Researcher: The target is a bacterial type II toxin-antitoxin system toxin of the RelE/ParE family.

Target sequence: MYKIELRRQAIKDFKDIPSDYASLISKHIDLLEQNPRPTDSKKLKGDAGHSLRVGVYRVLYDIDDKVQLVTIYRIKHRREAYR

Starting nanobody, numbered sequentially along the chain: QVQLQESGGGLVMTGGSLRLSCAVSGRTSDPLSYAWFRQAPGKEREFVSGMIKYVSSTYSADSVKDRFTISRDKTKNTVYLQMNSLKPEDTAVYYCAASPKIGIEVIRNPGLLDYWGQGTQVTVSS

The predicted pose of the binder on its target:
Amino acid sequence: MYKIELRRQAIKDFKDIPSDYASLISKHIDLLEQNPRPTDSKKLKGDAGHSLRVGVYRVLYDIDDKVQLVTIYRIKHRREAYR
Amino acid sequence: QVQLQESGGGLVMTGGSLRLSCAVSGRTSDPLSYAWFRQAPGKEREFVSGMIKYVSSTYSADSVKDRFTISRDKTKNTVYLQMNSLKPEDTAVYYCAASPKIGIEVIRNPGLLDYWGQGTQVTVSS
């Protein structure tokens, strides 16, 4: 199973999310432990990693298969994901 | 809708150790923040130690730093407080608390923690 870590900016992003949606996002993040590449995730161009869709939010993360680590670096609202 | 139940308190000699447990039950959503607080007779409830889901660093009050360690076992859905080198000054009721909110300011502020246990007594004798 993969370990999940938040980077500092992702922690800050989480703070701005309403509690109900934060709990929903956490539930979907936990599923990455068993499968870091689910069907509701897509690989981003270049070194940008992956984007997990959770409603109107996008969870941006990197996968390190060698150490089985998922690192979440941003959690953005859909309208702000490319800003 | 989240329930917290502490256990593991009791009487211990100065210099001894105890491990407190906090069983987390209720809805399927996990809290994002967990903390231990304590309250001695005649004193205000004070922060002891806290942790944030998905964050490896933990946070402790200066008075217990290097002696107390918070941890979580997600398979058992249980939060622990390992207390070493106990002193009479550690005598208090210890409370487990949790919140769906995230942040260092949440774990240290009892007003921002949504769920509380009933407490477990720790008594450290000379």

Every structure here, and every gain, loss or tie, is a computational estimate rather than a measurement.

Predict the outcome of Y54I with S56K, both in the binder's CDR2, on complex formation.

Modeller: Complex formation is predicted to be strongly disfavoured. Binder Tyr54 lies against target Ile4, Leu6, Ile29 and Asp30, hydrogen-bonds to Ser26 and Asp30, and pairs its backbone with Leu6. Binder Ser56 hydrogen-bonds to target Glu5. The mutant cannot be placed reliably, perhaps because isoleucine lacks tyrosine's reach and hydroxyl. The starting design remains the current lead.

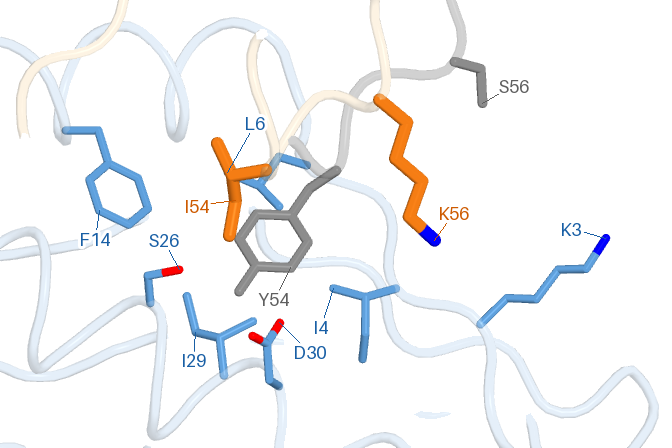
Y54I and S56K near target Ile4, Leu6, Ser26 and Asp30, with old side chains gray, new ones orange and target residues blue. Throughout, dashed lines are the polar contacts of just the one model drawn; the text follows the consensus of the predictions, so the two can differ.

Researcher: Are L32E, K53R and E105H, one in each CDR, expected to increase affinity?

Modeller: No; a large decrease is expected, with no dependable bound structure. In the current lead, Leu32 touches target Phe14, Lys53 bonds to target Ser26 and Asp30, and Glu105 forms a salt bridge with target Lys15. Putting a charge beside Phe14 or removing Lys15's acidic partner could each be costly.

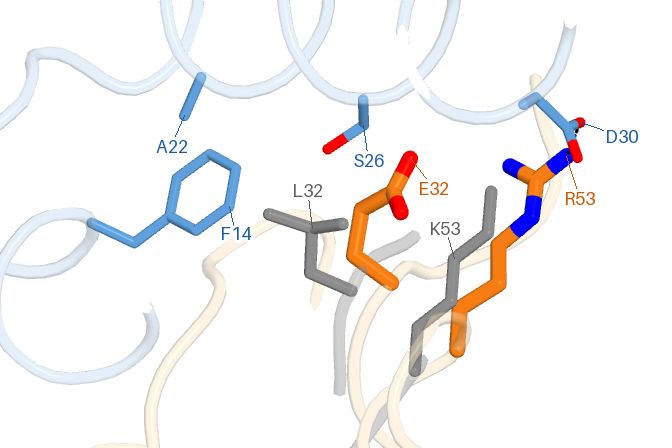
K53R and L32E with target Phe14, Ala22, Ser26 and Asp30.

Researcher: Give me a call on Y54D with V55M: keep, cut, or indifferent?

Modeller: Cut; predicted binding worsens sharply, and the binder's position becomes uncertain. Aspartate would bring a negative charge to a largely hydrophobic site beside target Asp30. Methionine also replaces the compact Val55 against target Ile11, so the blame cannot be divided.

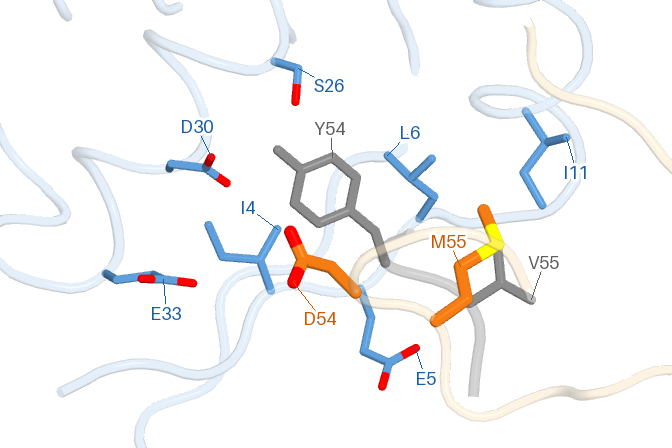
Y54D and V55M laid onto the earlier design's pose, near target Leu6, Ile11 and Asp30.

Researcher: Any binding penalty from L32T with S56N?

Modeller: Yes, a large predicted penalty. Thr32 gives up leucine's contact with target Phe14 and only grazes Ser26. Asn56 brushes target Lys3 and Glu5 without serine's hydrogen bond. New contacts elsewhere, including binder Ser29 with target Lys27, apparently do not compensate.

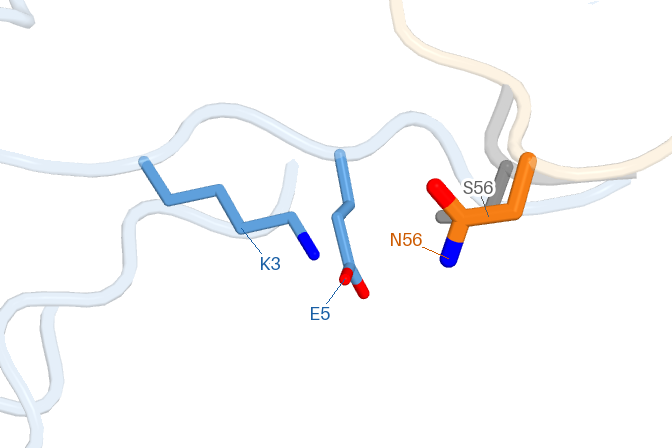
S56N beside target Lys3 and Glu5.

Researcher: True or false: compared with the current lead, T28V, V55F and I102R together change binding very little.

Modeller: False; predicted binding deteriorates greatly. CDR1 position 28 has no steady contact either way, and Phe55 still meets target Ile11. In CDR3, Ile102 rests against target Ile11, Phe14 and Lys15, whereas arginine touches Phe14 and Ala22 and hydrogen-bonds to the backbone of Phe14 and Ile17. Meanwhile, binder Tyr54 loses its Ile4 contact and its backbone bond to Leu6, which may outweigh those additions.

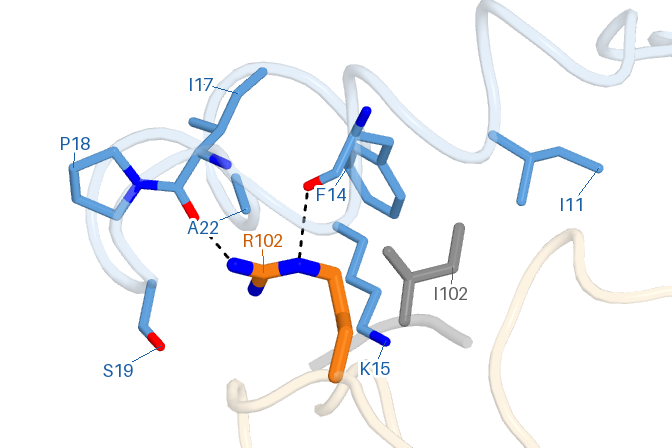
I102R among target Ile11, Phe14, Lys15, Ile17 and Ala22.

Researcher: In your view, is the mutant with Y54S, V55A and S56T a gain or a loss?

Modeller: A heavy loss, by prediction, and no convincing complex emerges. Serine and alanine leave much less side chain to cover target Ile4, Leu6, Ile11 and Ile29. Threonine retains a hydroxyl at 56, but its own effect is hidden by the other edits.

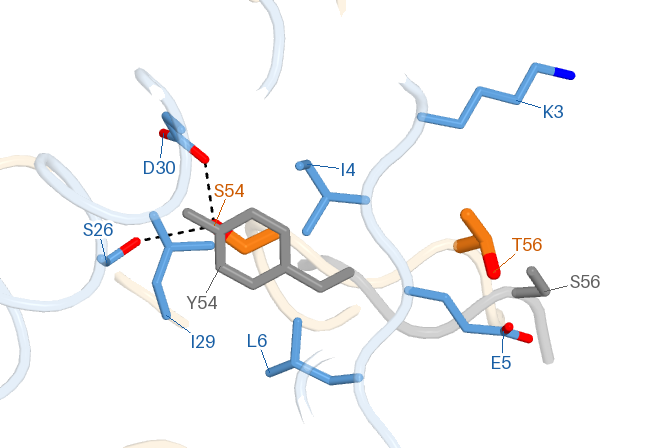
Y54S and S56T near target Ile4, Glu5, Leu6 and Asp30.

Researcher: Predict the outcome of Y34W in CDR1 with E105D in CDR3.

Modeller: Complex formation is predicted to be favoured, and this mutant becomes the current lead. Neither residue at 34 steadily contacts the target. The shorter Asp105 keeps the salt bridge to target Lys15 and also nestles against it. Binder Ser56 adds a backbone hydrogen bond to target Glu5, binder Leu32 moves from Phe14 to Ala22 and Ser26, and binder Asp30 no longer sits close to the like-charged target Asp30. Either edit could drive these shifts.

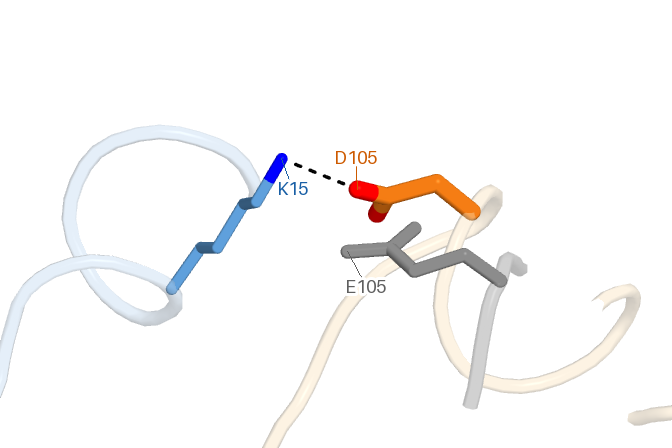
E105D beside target Lys15.

Researcher: Are I52L in CDR2 and P100L in CDR3 expected to increase affinity?

Modeller: Yes, an increase is expected, so both join the current lead. Leu52 just reaches target Ile11, where isoleucine had no steady contact, while Leu100 touches target Ser19 more lightly than proline did. These faint contacts explain little. The benefit may be indirect, since binder Leu32 and Tyr54 now both meet target Phe14, although they lose some packing against Ser26.

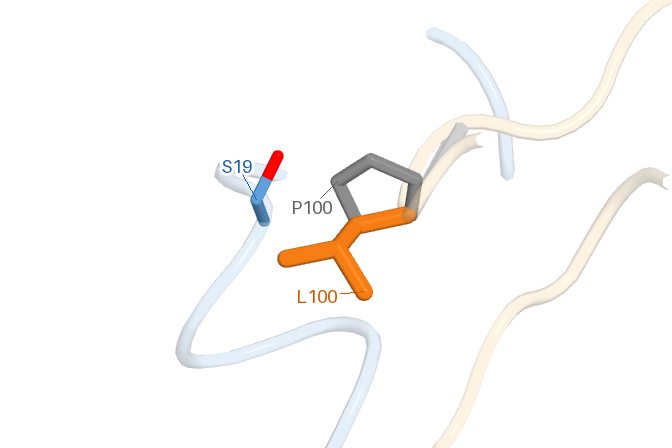
P100L beside target Ser19.

Researcher: Keep, cut, or indifferent on T28A with R108T?

Modeller: Indifferent; predicted binding is about flat. Ala28 only skims target Lys27, and CDR3 position 108 has no steady contact as arginine or threonine. Both seem peripheral, and the current lead stays as it is.

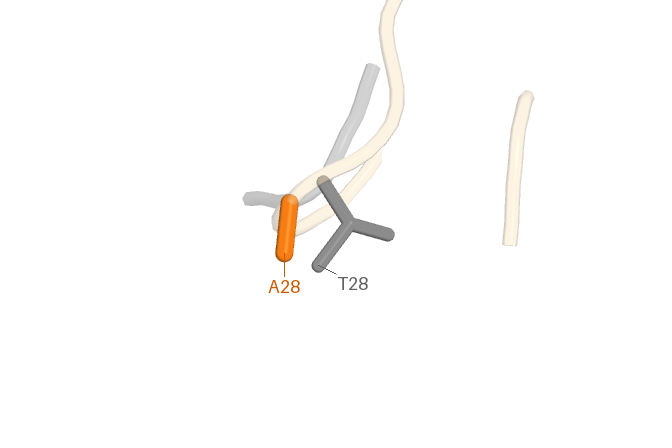
T28A, with no target residue close enough to be drawn.

Researcher: Any penalty from Y54S with I102V?

Modeller: Yes, a severe one is predicted, and the binding geometry is left unresolved. Binder Tyr54 and Ile102 both touch target Phe14 in the current lead. Shrinking them together probably uncovers that ring, and serine is unlikely to reach tyrosine's hydrogen-bond partners.

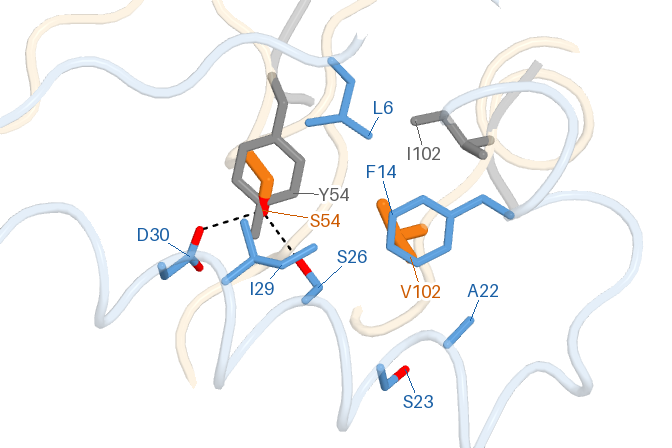
Y54S and I102V near target Leu6, Phe14, Ser26 and Ile29.

Researcher: True or false: Y54R with K101P changes binding very little.

Modeller: False; modelled binding deteriorates badly, with no trustworthy placement. Arginine might pair with target Asp30, but would put a charge among the hydrophobic residues around Tyr54. In CDR3, proline removes the lysine that hydrogen-bonds to the backbone of target Lys15, and may also constrain the loop.

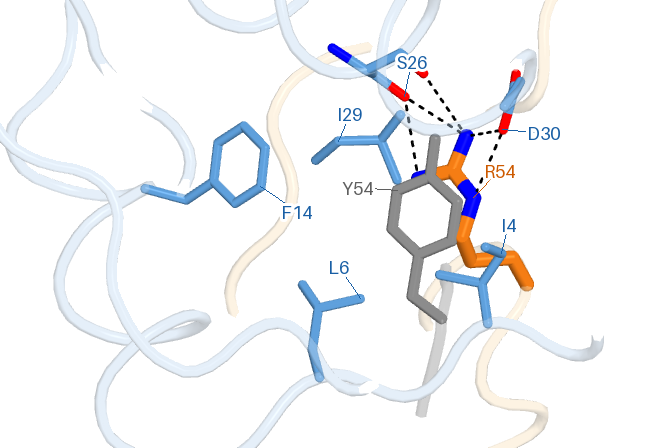
Y54R among target Ile4, Leu6, Phe14, Ile29 and Asp30.

Researcher: Is Y54N with S56G a gain or a loss?

Modeller: Seemingly a large loss in predicted binding. Asn54 still touches target Ile4 and Leu6 and keeps the backbone pairing, but loses Phe14, Ser26, Ile29 and Asp30. Gly56 retains only the backbone bond to target Glu5. This suggests that the side chains supply much that backbone bonding cannot.

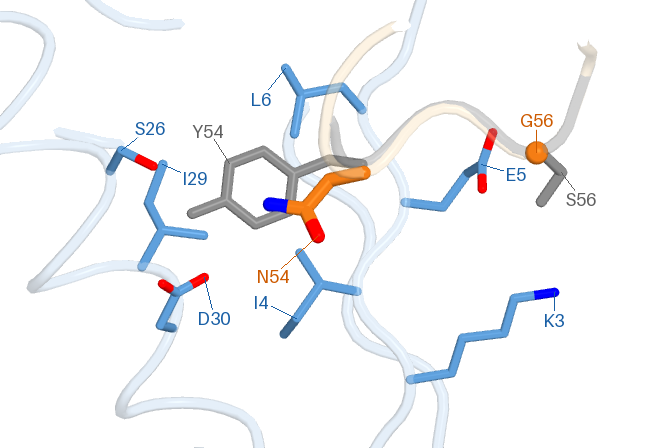
Y54N and S56G near target Ile4, Glu5, Leu6 and Ile29.

Researcher: Predict what L32V with Y54T does to complex formation.

Modeller: It is predicted to be heavily disfavoured, and the mutant finds no well-defined fit. Both replacements are shorter and branch close to the backbone, so they probably fall short of target Phe14, which Leu32 and Tyr54 both reach.

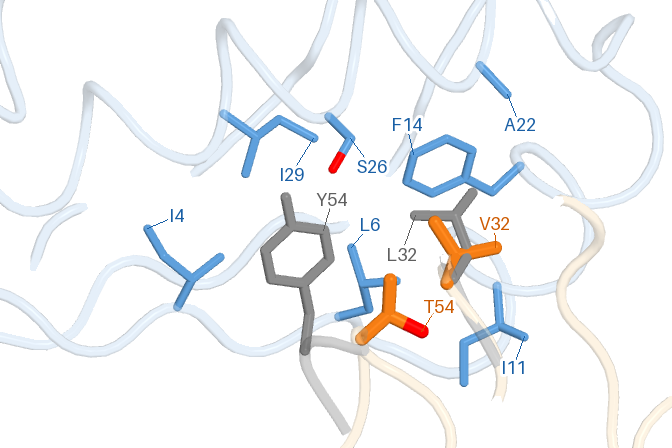
Y54T and L32V laid onto the earlier design's pose, near target Leu6, Phe14 and Ile29.

Researcher: Should Y54D, V55N and S56R increase affinity?

Modeller: No; a steep decrease is expected. Two residues that cover the target's hydrophobic patch, including Leu6 and Ile11, become charged or polar. Arginine could in principle pair with target Glu5, but the modelled complex is too uncertain to support that.

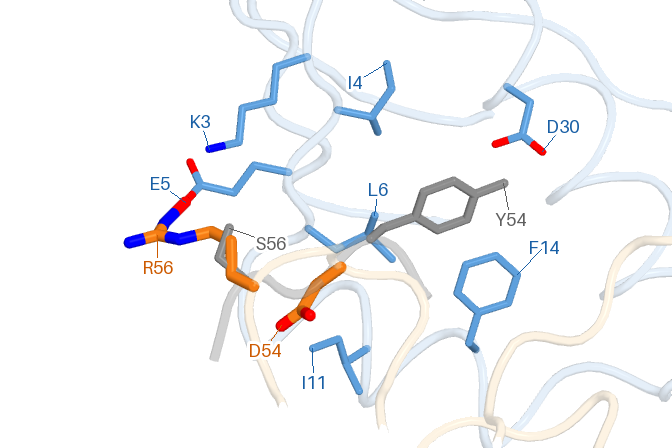
Y54D and S56R near target Glu5, Leu6, Ile11 and Asp30.

Researcher: Your call on K53Y with I102W: keep, cut, or indifferent?

Modeller: Cut; computed binding is far worse, and no credible arrangement appears. Tyrosine cannot reproduce Lys53's salt bridge to target Asp30. Tryptophan may also fit poorly where isoleucine lies against target Phe14 and Lys15, though neither edit is seen alone.

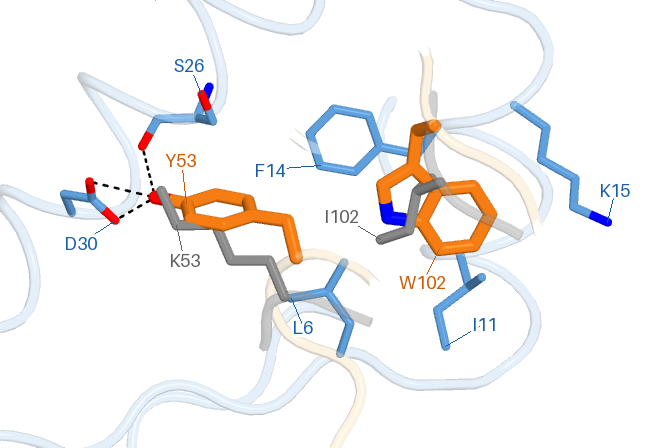
I102W and K53Y near target Phe14, Lys15, Ser26 and Asp30.

Researcher: Does L32M with S56L carry a binding penalty?

Modeller: Yes, a clear predicted penalty, though not a drastic one. Met32 keeps the contact with target Phe14 and adds Ser26. Leu56 loses both hydrogen bonds to target Glu5, and binder Tyr54 comes off Phe14 while gaining Glu5. The missing bonds are a plausible cause.

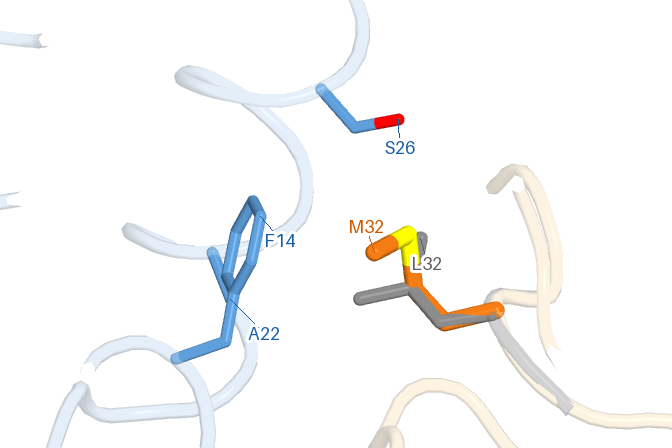
L32M beside target Phe14, Ala22 and Ser26.

Researcher: True or false: T28A, D30S and P31V, all in CDR1, change binding very little.

Modeller: False; predicted binding improves, and all three enter the current lead. Binder Asp30 only grazed target Ser23, whereas Ser30 hydrogen-bonds to it. Positions 28 and 31 have no steady contact before or after. The new bond is the visible explanation, but replacing proline could also help the loop settle.

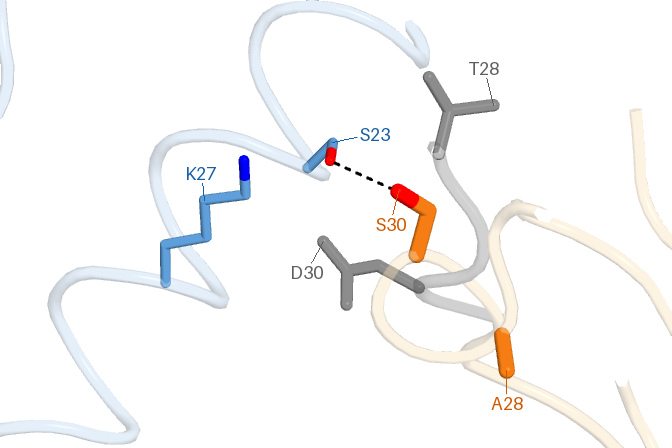
D30S and T28A near target Ser23 and Lys27.

Researcher: Would you call Y54G with K101R a gain or a loss?

Modeller: A major loss, as modelled. Gly54 keeps just the backbone bond to target Leu6, giving up all of tyrosine's other contacts. Lys101 brushes target Lys15, Ile17 and Ser19 in the current lead, while arginine makes no steady contact. The emptied tyrosine site is probably the greater cost.

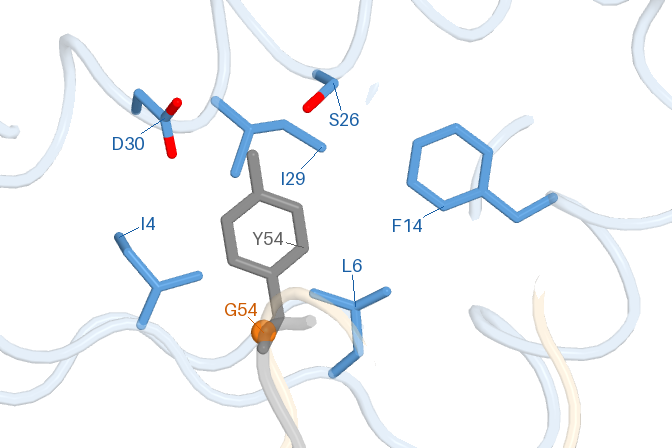
Y54G among target Ile4, Leu6, Phe14, Ser26, Ile29 and Asp30.

Researcher: Predict the outcome of L32I with V55T.

Modeller: Complex formation is predicted to be strongly disfavoured. Ile32 loses target Phe14 and merely skims Ser26. Thr55 still touches target Ile11, but brings a hydroxyl to a hydrophobic contact, and neighbouring binder Ser56 loses both bonds to target Glu5. Even conservative edits seem able to unsettle this fit.

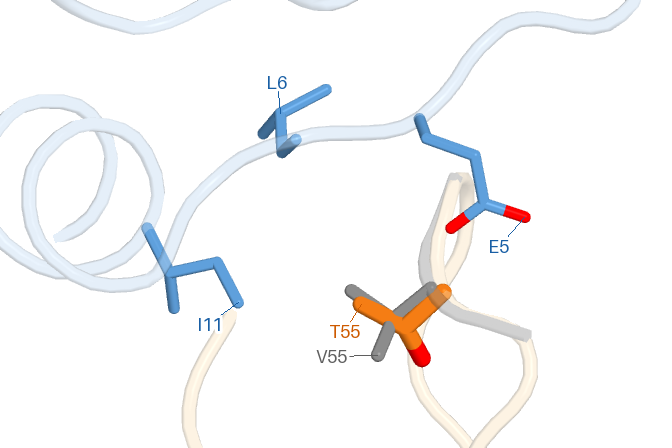
V55T near target Glu5, Leu6 and Ile11.

Researcher: Which design is best overall?

Modeller: The current lead, carrying T28A, D30S, P31V, Y34W, I52L, P100L and E105D. It has a confidently modelled interface and is predicted to bind far better than the start.

Final sequence: QVQLQESGGGLVMTGGSLRLSCAVSGRASSVLSWAWFRQAPGKEREFVSGMLKYVSSTYSADSVKDRFTISRDKTKNTVYLQMNSLKPEDTAVYYCAASLKIGIDVIRNPGLLDYWGQGTQVTVSS

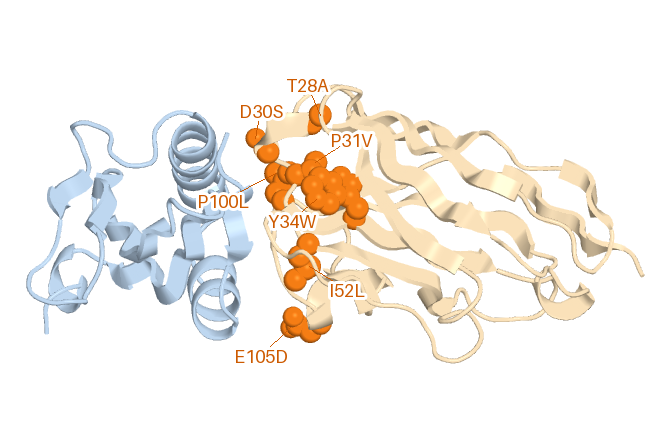
The whole final complex, with the target pale blue, the binder pale orange and side chains that differ from the start as orange spheres.

Researcher: What does this target want from a binder?

Modeller: The predictions favour a CDR2 that spans the target's strand and helices. Tyr54 is central, covering target Ile4, Leu6, Phe14, Ile29 and Asp30 while hydrogen-bonding to Ser26 and Asp30. Every mutant replacing it fares far worse, though each carries other edits too. Beside it, they favour a small hydroxyl side chain, Ser56, for target Glu5, and the positive Lys53 for target Ser26 and Asp30.

Around that core, they favour aliphatic side chains of the right shape: Leu32 and Ile102 against target Phe14, and Leu52 and Val55 against target Ile11. At the edges, Ser30 bonds to target Ser23, the acidic Asp105 pairs with target Lys15, and framework Lys74 pairs with target Glu33.

They argue against shrinking Tyr54, putting charges on the hydrophobic patch, branching position 32 near the backbone, enlarging Ser56 and removing salt-bridge partners. The predicted gains come from adjusting the surroundings while binder residues 53 to 56 stay intact.